Researcher: The target is a PepSY domain-containing protein from Desulfomonile tiedjei.

Target sequence: MIDAKKAAMVAANYLMEILERRPDGLEVEEIELSDDDFYWLVTLGYDVDPLGRNRKYKVFRIRADSGEVESMKIRWNE

Starting nanobody, numbered sequentially along the chain: QVKLQESGGGLVQPGESLTLSCAVSVRSSSILIPGWYRQAPGKQREMVASIAFDGSANYLDSVKGRFTVSRDNTKNTVKLQMNSLKPEDTAIYYCNALIFSSSRARNYWGQGTQVTVSS

Modelled complex:
């Protein structure tokens, strides 16, 4: 089972591969296990522009046993 | 308290080299993504180089082949080797790192070091 720090690293790397760069203001906002303990739920936040006025949030669902990213979804209503 | 301290900046002639170093006050295992940014007067800050957690390096296109980012084997130190410097590389260079603590990770920044390449 991977730990929370590893899950954070996996999520950040996945996002940077998709974006093909390190986004400004990239932070890990929260990490928690799913109710069944099978997944890490990692919320990343990052800035859309250099001024930091408009942030996006993505929730990563990561298999706790393998570290594989199952999904990346927009944090709803944010 | 987390501190990032840059060193190695200065004034050089075109074609010369500089090595920037950044000392980070936390365990190396807490440093998720170290990197270097720069900002010239009147311009937006831009990422120059970073190291992903898998050890791969990413570079700004205009510095590829001239700059090399690395983590020092002594831990807690991030370096930027800058070769074949050009006047357009003139900027304040900032060390940055995404640092893990508990269930969050936050960005920390150094105060910056000036690099000036005379024209």
């Amino acid at each position: 089972m991977i730990d929370a720090k590893k899950a954070a690293m996996v999520a950040a790397n996945y996002l940077m591969e998709i974006l093909e760069r390190r986004p400004d203001g990239l932070e890990v906002e929260e990490i928690e296990l799913s109710d069944d303990d099978f997944y890490w739920l990692v919320t990343l936040g990052y800035d859309v522009d250099p001024l930091g006025r408009n942030r996006k949030y993505k929730v990563f669902r990561i298999r706790a046993d393998s570290g594989e990213v199952e999904s990346m979804k927009i944090r709803w209503n944010e | 308290q987390v501190k990032l301290q840059e060193s190695g900046g200065g004034l050089v002639q075109p074609g010369e080299s500089l090595t920037l170093s950044c000392a980070v006050s936390v365990r190396s295992s807490s440093i998720l993504i170290p990197g270097w940014y720069r900002q010239a007067p009147g311009k937006q800050r831009e990422m120059v180089a970073s190291i992903a957690f898998d050890g791969s390096a990413n570079y700004l296109d205009s510095v590829k082949g001239r700059f090399t980012v690395s983590r020092d084997n002594t831990k807690n130190t991030v370096k930027l080797q800058m070769n074949s410097l050009k006047p357009e590389d003139t900027a304040i260079y900032y060390c940055n790192a995404l640092i893990f603590s508990s269930s969050r990770a936050r960005n920390y920044w150094g105060q910056g070091t000036q690099v000036t390449v005379s024209s």

Modeller: All structures and binding effects here are computational predictions, not experimental measurements.

Researcher: What do the nanobody mutations I33→S in CDR1 and R104→F in CDR3 do?

Modeller: They are predicted to impair binding severely, leaving no reliable pose. In the parent, I33 rests against target M16 and R22, and R104 forms a salt bridge with target E29. Serine offers less nonpolar surface and phenylalanine has no charge, so either loss could matter.

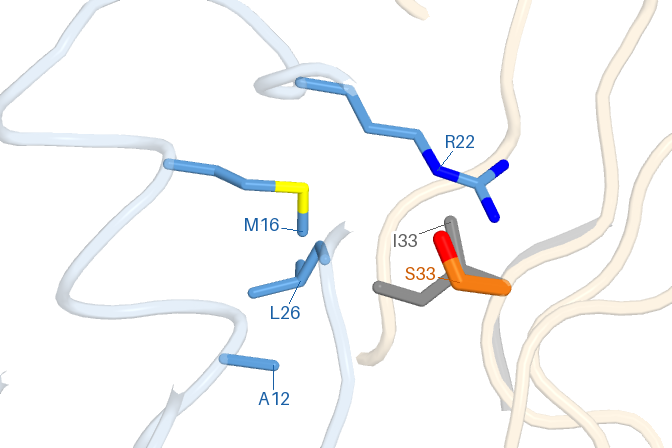
I33→S overlaid on the parent's pose near target M16 and R22, with the old side chain gray, the new one orange and target residues blue. Only one of the repeated predictions is pictured each time, with dashes for its possible hydrogen bonds; a bond that most other predictions lack is treated as absent in the text.

Researcher: What about I33→R, A52→S, D54→L and S103→I?

Modeller: This variant comes out far behind in the prediction and cannot be placed with confidence. Arginine at 33 would bring a positive charge beside target R22, a plausible conflict. The other three positions only graze the target in the parent, but may contribute.

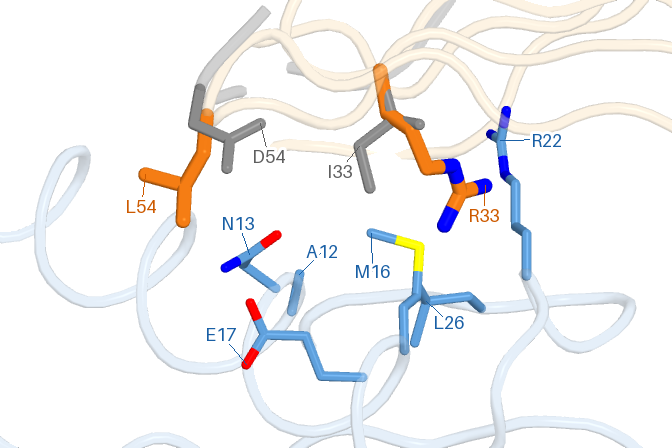
I33→R and D54→L overlaid on the parent's pose near target N13, M16 and R22.

Researcher: And A52→G, F53→Y and S56→K, all in CDR2?

Modeller: The calculation favors them, and this becomes the parent. Y53 keeps the ring's contact with target M9 but loses the one with N13. G52 skims target N13 as alanine did, and K56 finds no stable partner. These contacts don't explain the gain.

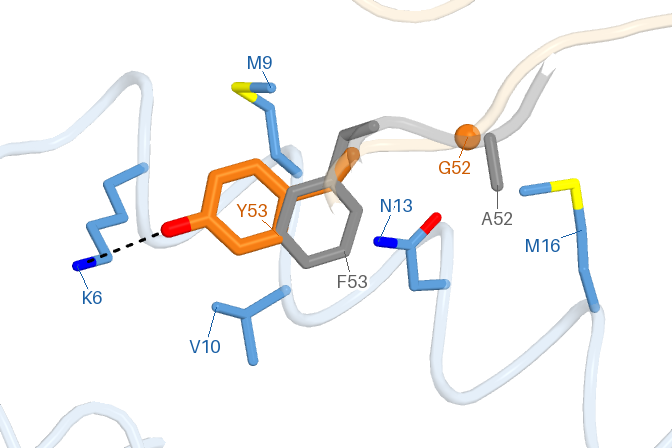
F53→Y and A52→G beside target M9 and N13.

Researcher: How does S30→N with Y53→F, R106→Y and N107→H fare?

Modeller: It is predicted to be strongly deleterious. N30 gains a hydrogen bond to target K5, and F53 reaches target A12 and M16. In CDR3, however, H107 loses asparagine's hydrogen bond to target R22, and Y106 lies against target E27 without a complementary charge. Those losses may outweigh the gains.

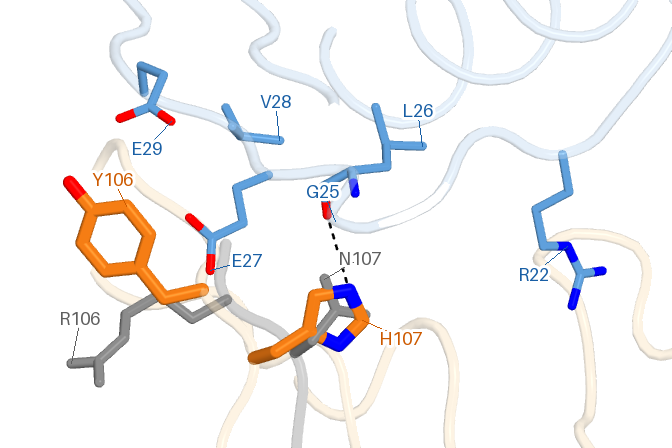
N107→H and R106→Y near target R22, L26 and E27.

Researcher: What happens with N58→Y in CDR2 and I99→V in CDR3?

Modeller: The pair is predicted to improve binding and is carried forward. N58 has no lasting contact, whereas tyrosine spreads across target M16, E20 and R21. Binder S50 also gains a hydrogen bond to target R22, while I33's backbone loses one. Position 99 stays clear of the target, so the ring is the likelier cause.

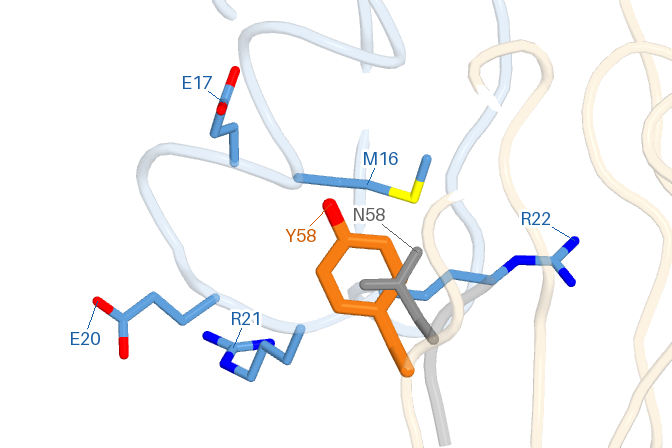
N58→Y beside target M16, E20 and R21.

Researcher: What of S28→N in CDR1, with F100→L and S102→G in CDR3?

Modeller: They are predicted to be neutral, so the parent stays. Leucine retains phenylalanine's contacts with target K5 and I31 but gives up A4 and A8. Neither N28 nor G102 engages the target. A smaller hydrophobic side chain seems adequate at 100.

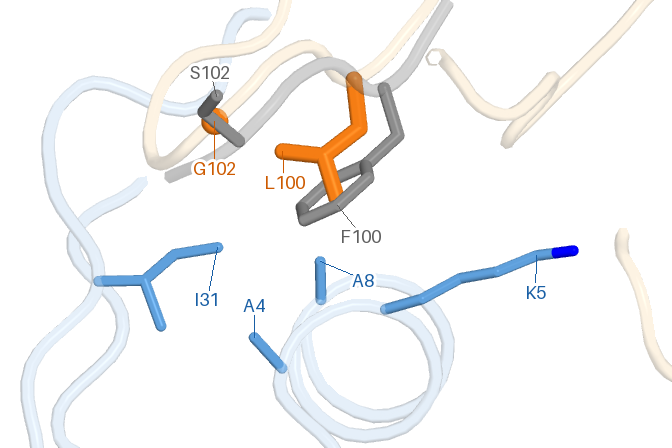
F100→L and S102→G near target A4, K5, A8 and I31.

Researcher: Suppose we combine I33→S, G35→Y, Y53→W and A105→V?

Modeller: The calculation heavily disfavors that and yields no trustworthy pose. Besides shrinking I33, it adds bulk at 35 near target R22, at 53 against target M9, and at 105, whose backbone hydrogen-bonds to that of target V28. Crowding is possible, but no single cause stands out.

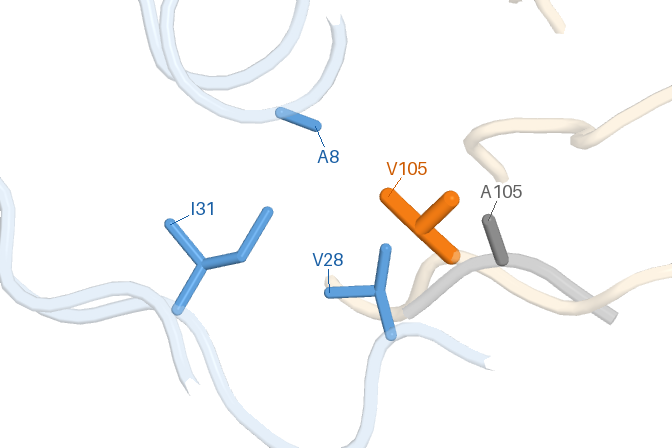
A105→V near target A8, V28 and I31.

Researcher: And S50→R, G52→V, R104→F and N107→K?

Modeller: Predicted binding is greatly diminished, with no dependable placement. In the parent, S50 and N107 both hydrogen-bond to target R22, so positive charges there could repel it. The salt bridge from 104 to target E29 is also no longer possible.

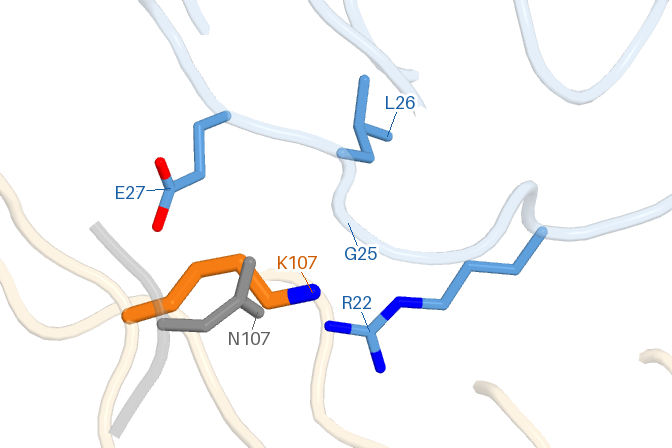
N107→K overlaid on the parent's pose near target R22, L26 and E27.

Researcher: What do Y58→R, S103→N and N107→G give?

Modeller: A variant that falls far behind in the prediction. R58 gains a salt bridge with target E17 but leaves E20 and R21. N103 loses the backbone pairing with target I31. G107 keeps its backbone bond to target E27 but loses the bonds to R22 and L26, and binder S50 also releases that arginine. The new charge pair apparently cannot compensate.

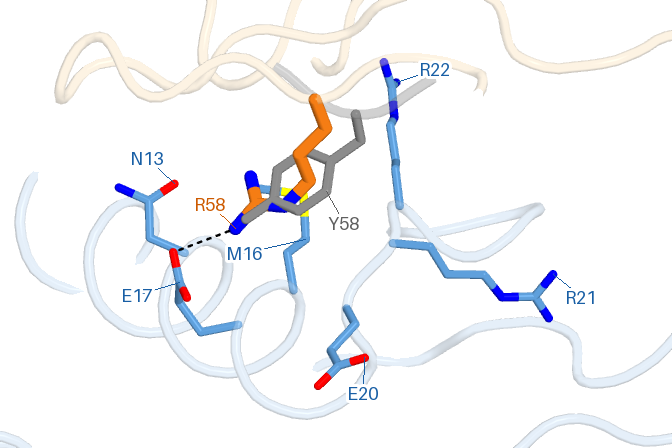
Y58→R near target M16, E17, E20 and R21.

Researcher: How about S28→N, P34→M, F100→L and S102→G?

Modeller: This set is predicted to boost binding and becomes the parent. It differs from the neutral variant only by P34→M in CDR1, which therefore earns the credit in this background. Like proline, M34 only brushes target R22, so the effect is probably indirect, perhaps through loop shape. Binder I33 now reaches target M9 and Y53 reaches K5, though Y58 loses target E20.

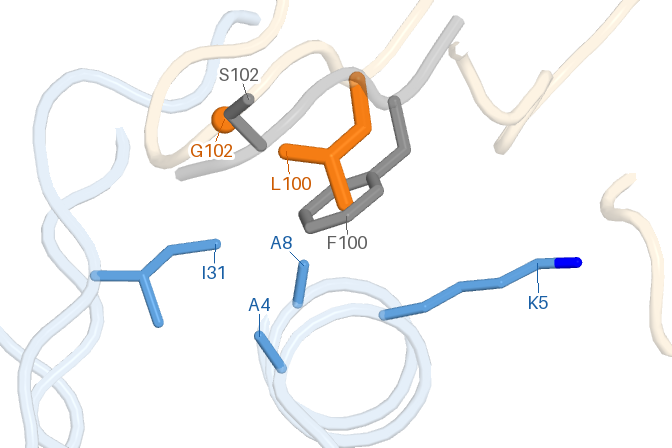
F100→L and S102→G beside target K5 and I31.

Researcher: What follows from L32→H, S50→D, Y53→K and N107→I?

Modeller: They are predicted to be highly deleterious, and the pose is uncertain. Isoleucine cannot supply N107's side-chain hydrogen bonds, and lysine at 53 would replace a ring lying against target K5 and M9 with a positive charge. The roles of H32 and D50 are unresolved.

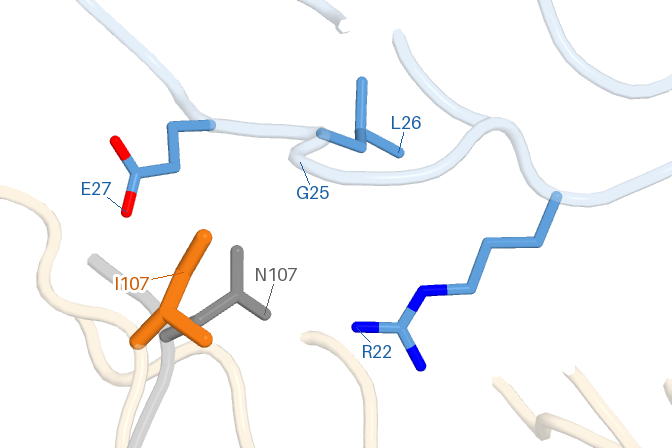
N107→I overlaid on the parent's pose near target R22, L26 and E27.

Researcher: And S50→M, Y58→F and N107→R?

Modeller: Binding is predicted to be badly impaired, and no convincing complex emerges. F58 keeps a ring, but the other mutations replace two compact hydrogen-bond partners of target R22 with long side chains that may not fit.

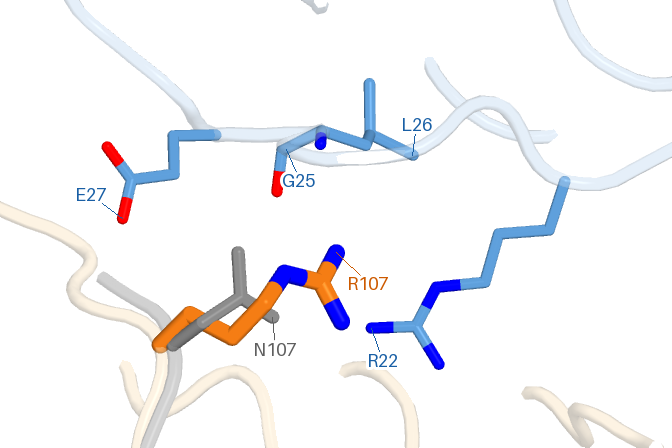
N107→R overlaid on the parent's pose near target R22, L26 and E27.

Researcher: What is the effect of Y53→F, L98→V, L100→I and N107→Q?

Modeller: They are strongly disfavored by the calculation. Glutamine keeps the amide yet loses the hydrogen bonds to target R22 and L26, suggesting that length matters. F53, V98 and I100 lose contact with target K5, E27 and I31 respectively, so the cost may be shared.

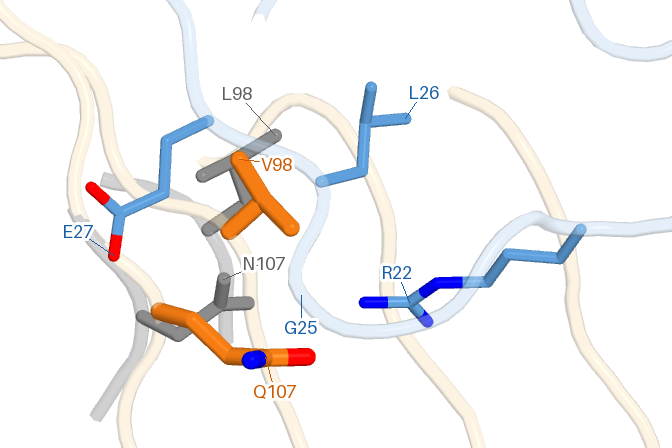
N107→Q and L98→V near target R22, L26 and E27.

Researcher: What about G35→N, Y53→L and L100→F?

Modeller: The variant comes out behind in the prediction. F100 regains target A4 and A8, but L53 loses K5 and scarcely meets M9, and N35 makes no firm contact. Binder I33, D54 and K56 also lose contacts with target R22, N13 and E17 respectively. Since positions 35 and 53 are the new ingredients, they are the likelier causes.

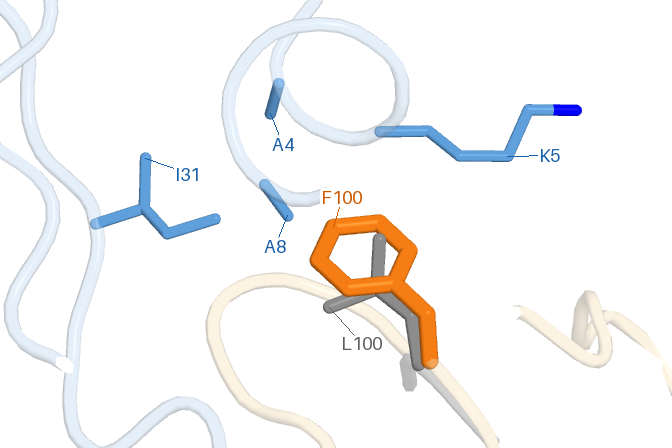
L100→F beside target A4, K5, A8 and I31.

Researcher: And S50→D, Y53→L and K56→N?

Modeller: Together they are predicted to diminish binding. D50 forms a salt bridge with target R22, and L53 here keeps both target K5 and M9. But N56 loses the salt bridge that K56 makes with target E17 in this parent. That may be the cost, though the other mutations cannot be cleared.

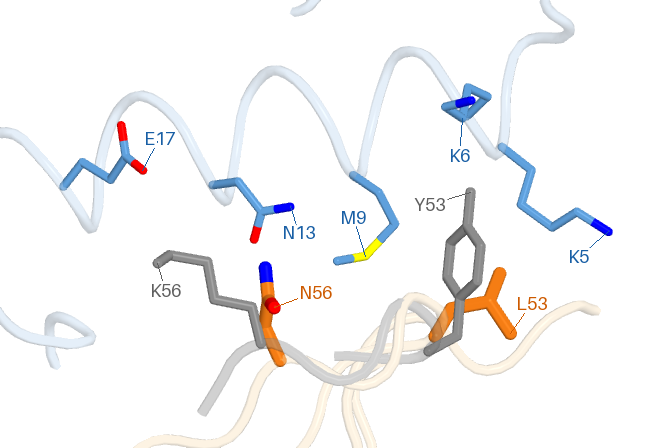
Y53→L and K56→N near target K5, M9, N13 and E17.

Researcher: How do D54→K, L98→R and R106→Y fare?

Modeller: They come out far behind in the prediction, without a credible pose. In the parent, D54 hydrogen-bonds to target N13, L98 leans on target E27, and R106 forms salt bridges with both E27 and E29. Tyrosine cannot replace that charge, and arginine at 98 apparently does not make up for it.

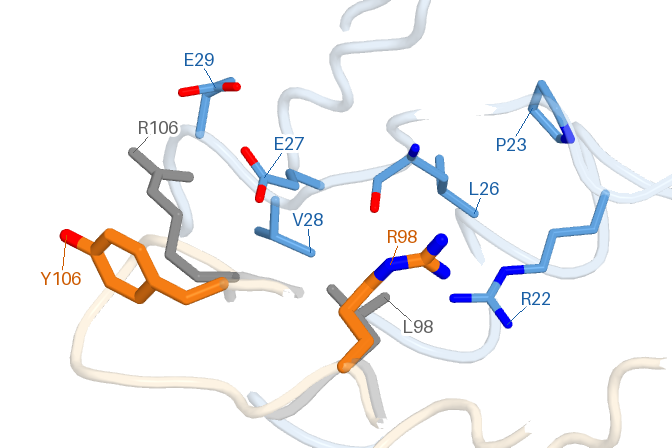
L98→R and R106→Y overlaid on the parent's pose near target R22, E27 and E29.

Researcher: Which design is best overall?

Modeller: The one carrying S28→N, P34→M, A52→G, F53→Y, S56→K, N58→Y, I99→V, F100→L and S102→G. It comes out far ahead of the start in the prediction, with a confidently modelled interface.

Its sequence is: QVKLQESGGGLVQPGESLTLSCAVSVRNSSILIMGWYRQAPGKQREMVASIGYDGKAYYLDSVKGRFTVSRDNTKNTVKLQMNSLKPEDTAIYYCNALVLSGSRARNYWGQGTQVTVSS

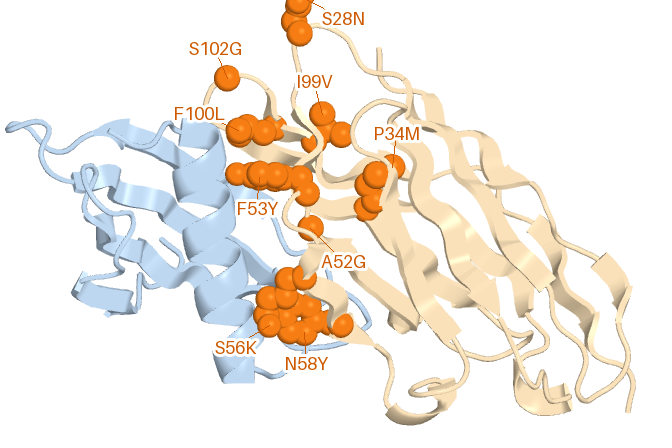
The final complex, with the target pale blue, the binder pale orange and side chains that differ from the start as orange spheres.

Researcher: So what does this target want from a binder?

Modeller: The predictions favor a CDR3 whose backbone pairs with the target strand, through binder S103 and A105 to target I31 and V28, with arginines at 104 and 106 facing target E27 and E29. They favor compact polar partners for target R22, namely binder S50, N96 and N107.

Along the target helix, they favor hydrophobic I33 against M9 and M16, tyrosines at 53 and 58, and leucine or phenylalanine at 100 beside K5. Binder D54 and K56 add polar contacts with target N13 and E17, and methionine at 34 seems to help indirectly.

Avoid replacing binder I33 or N107, removing the charge at 104 or 106, or putting positive charges beside target R22. All such variants are predicted to be far worse, although each carries several mutations, so individual blame remains an inference.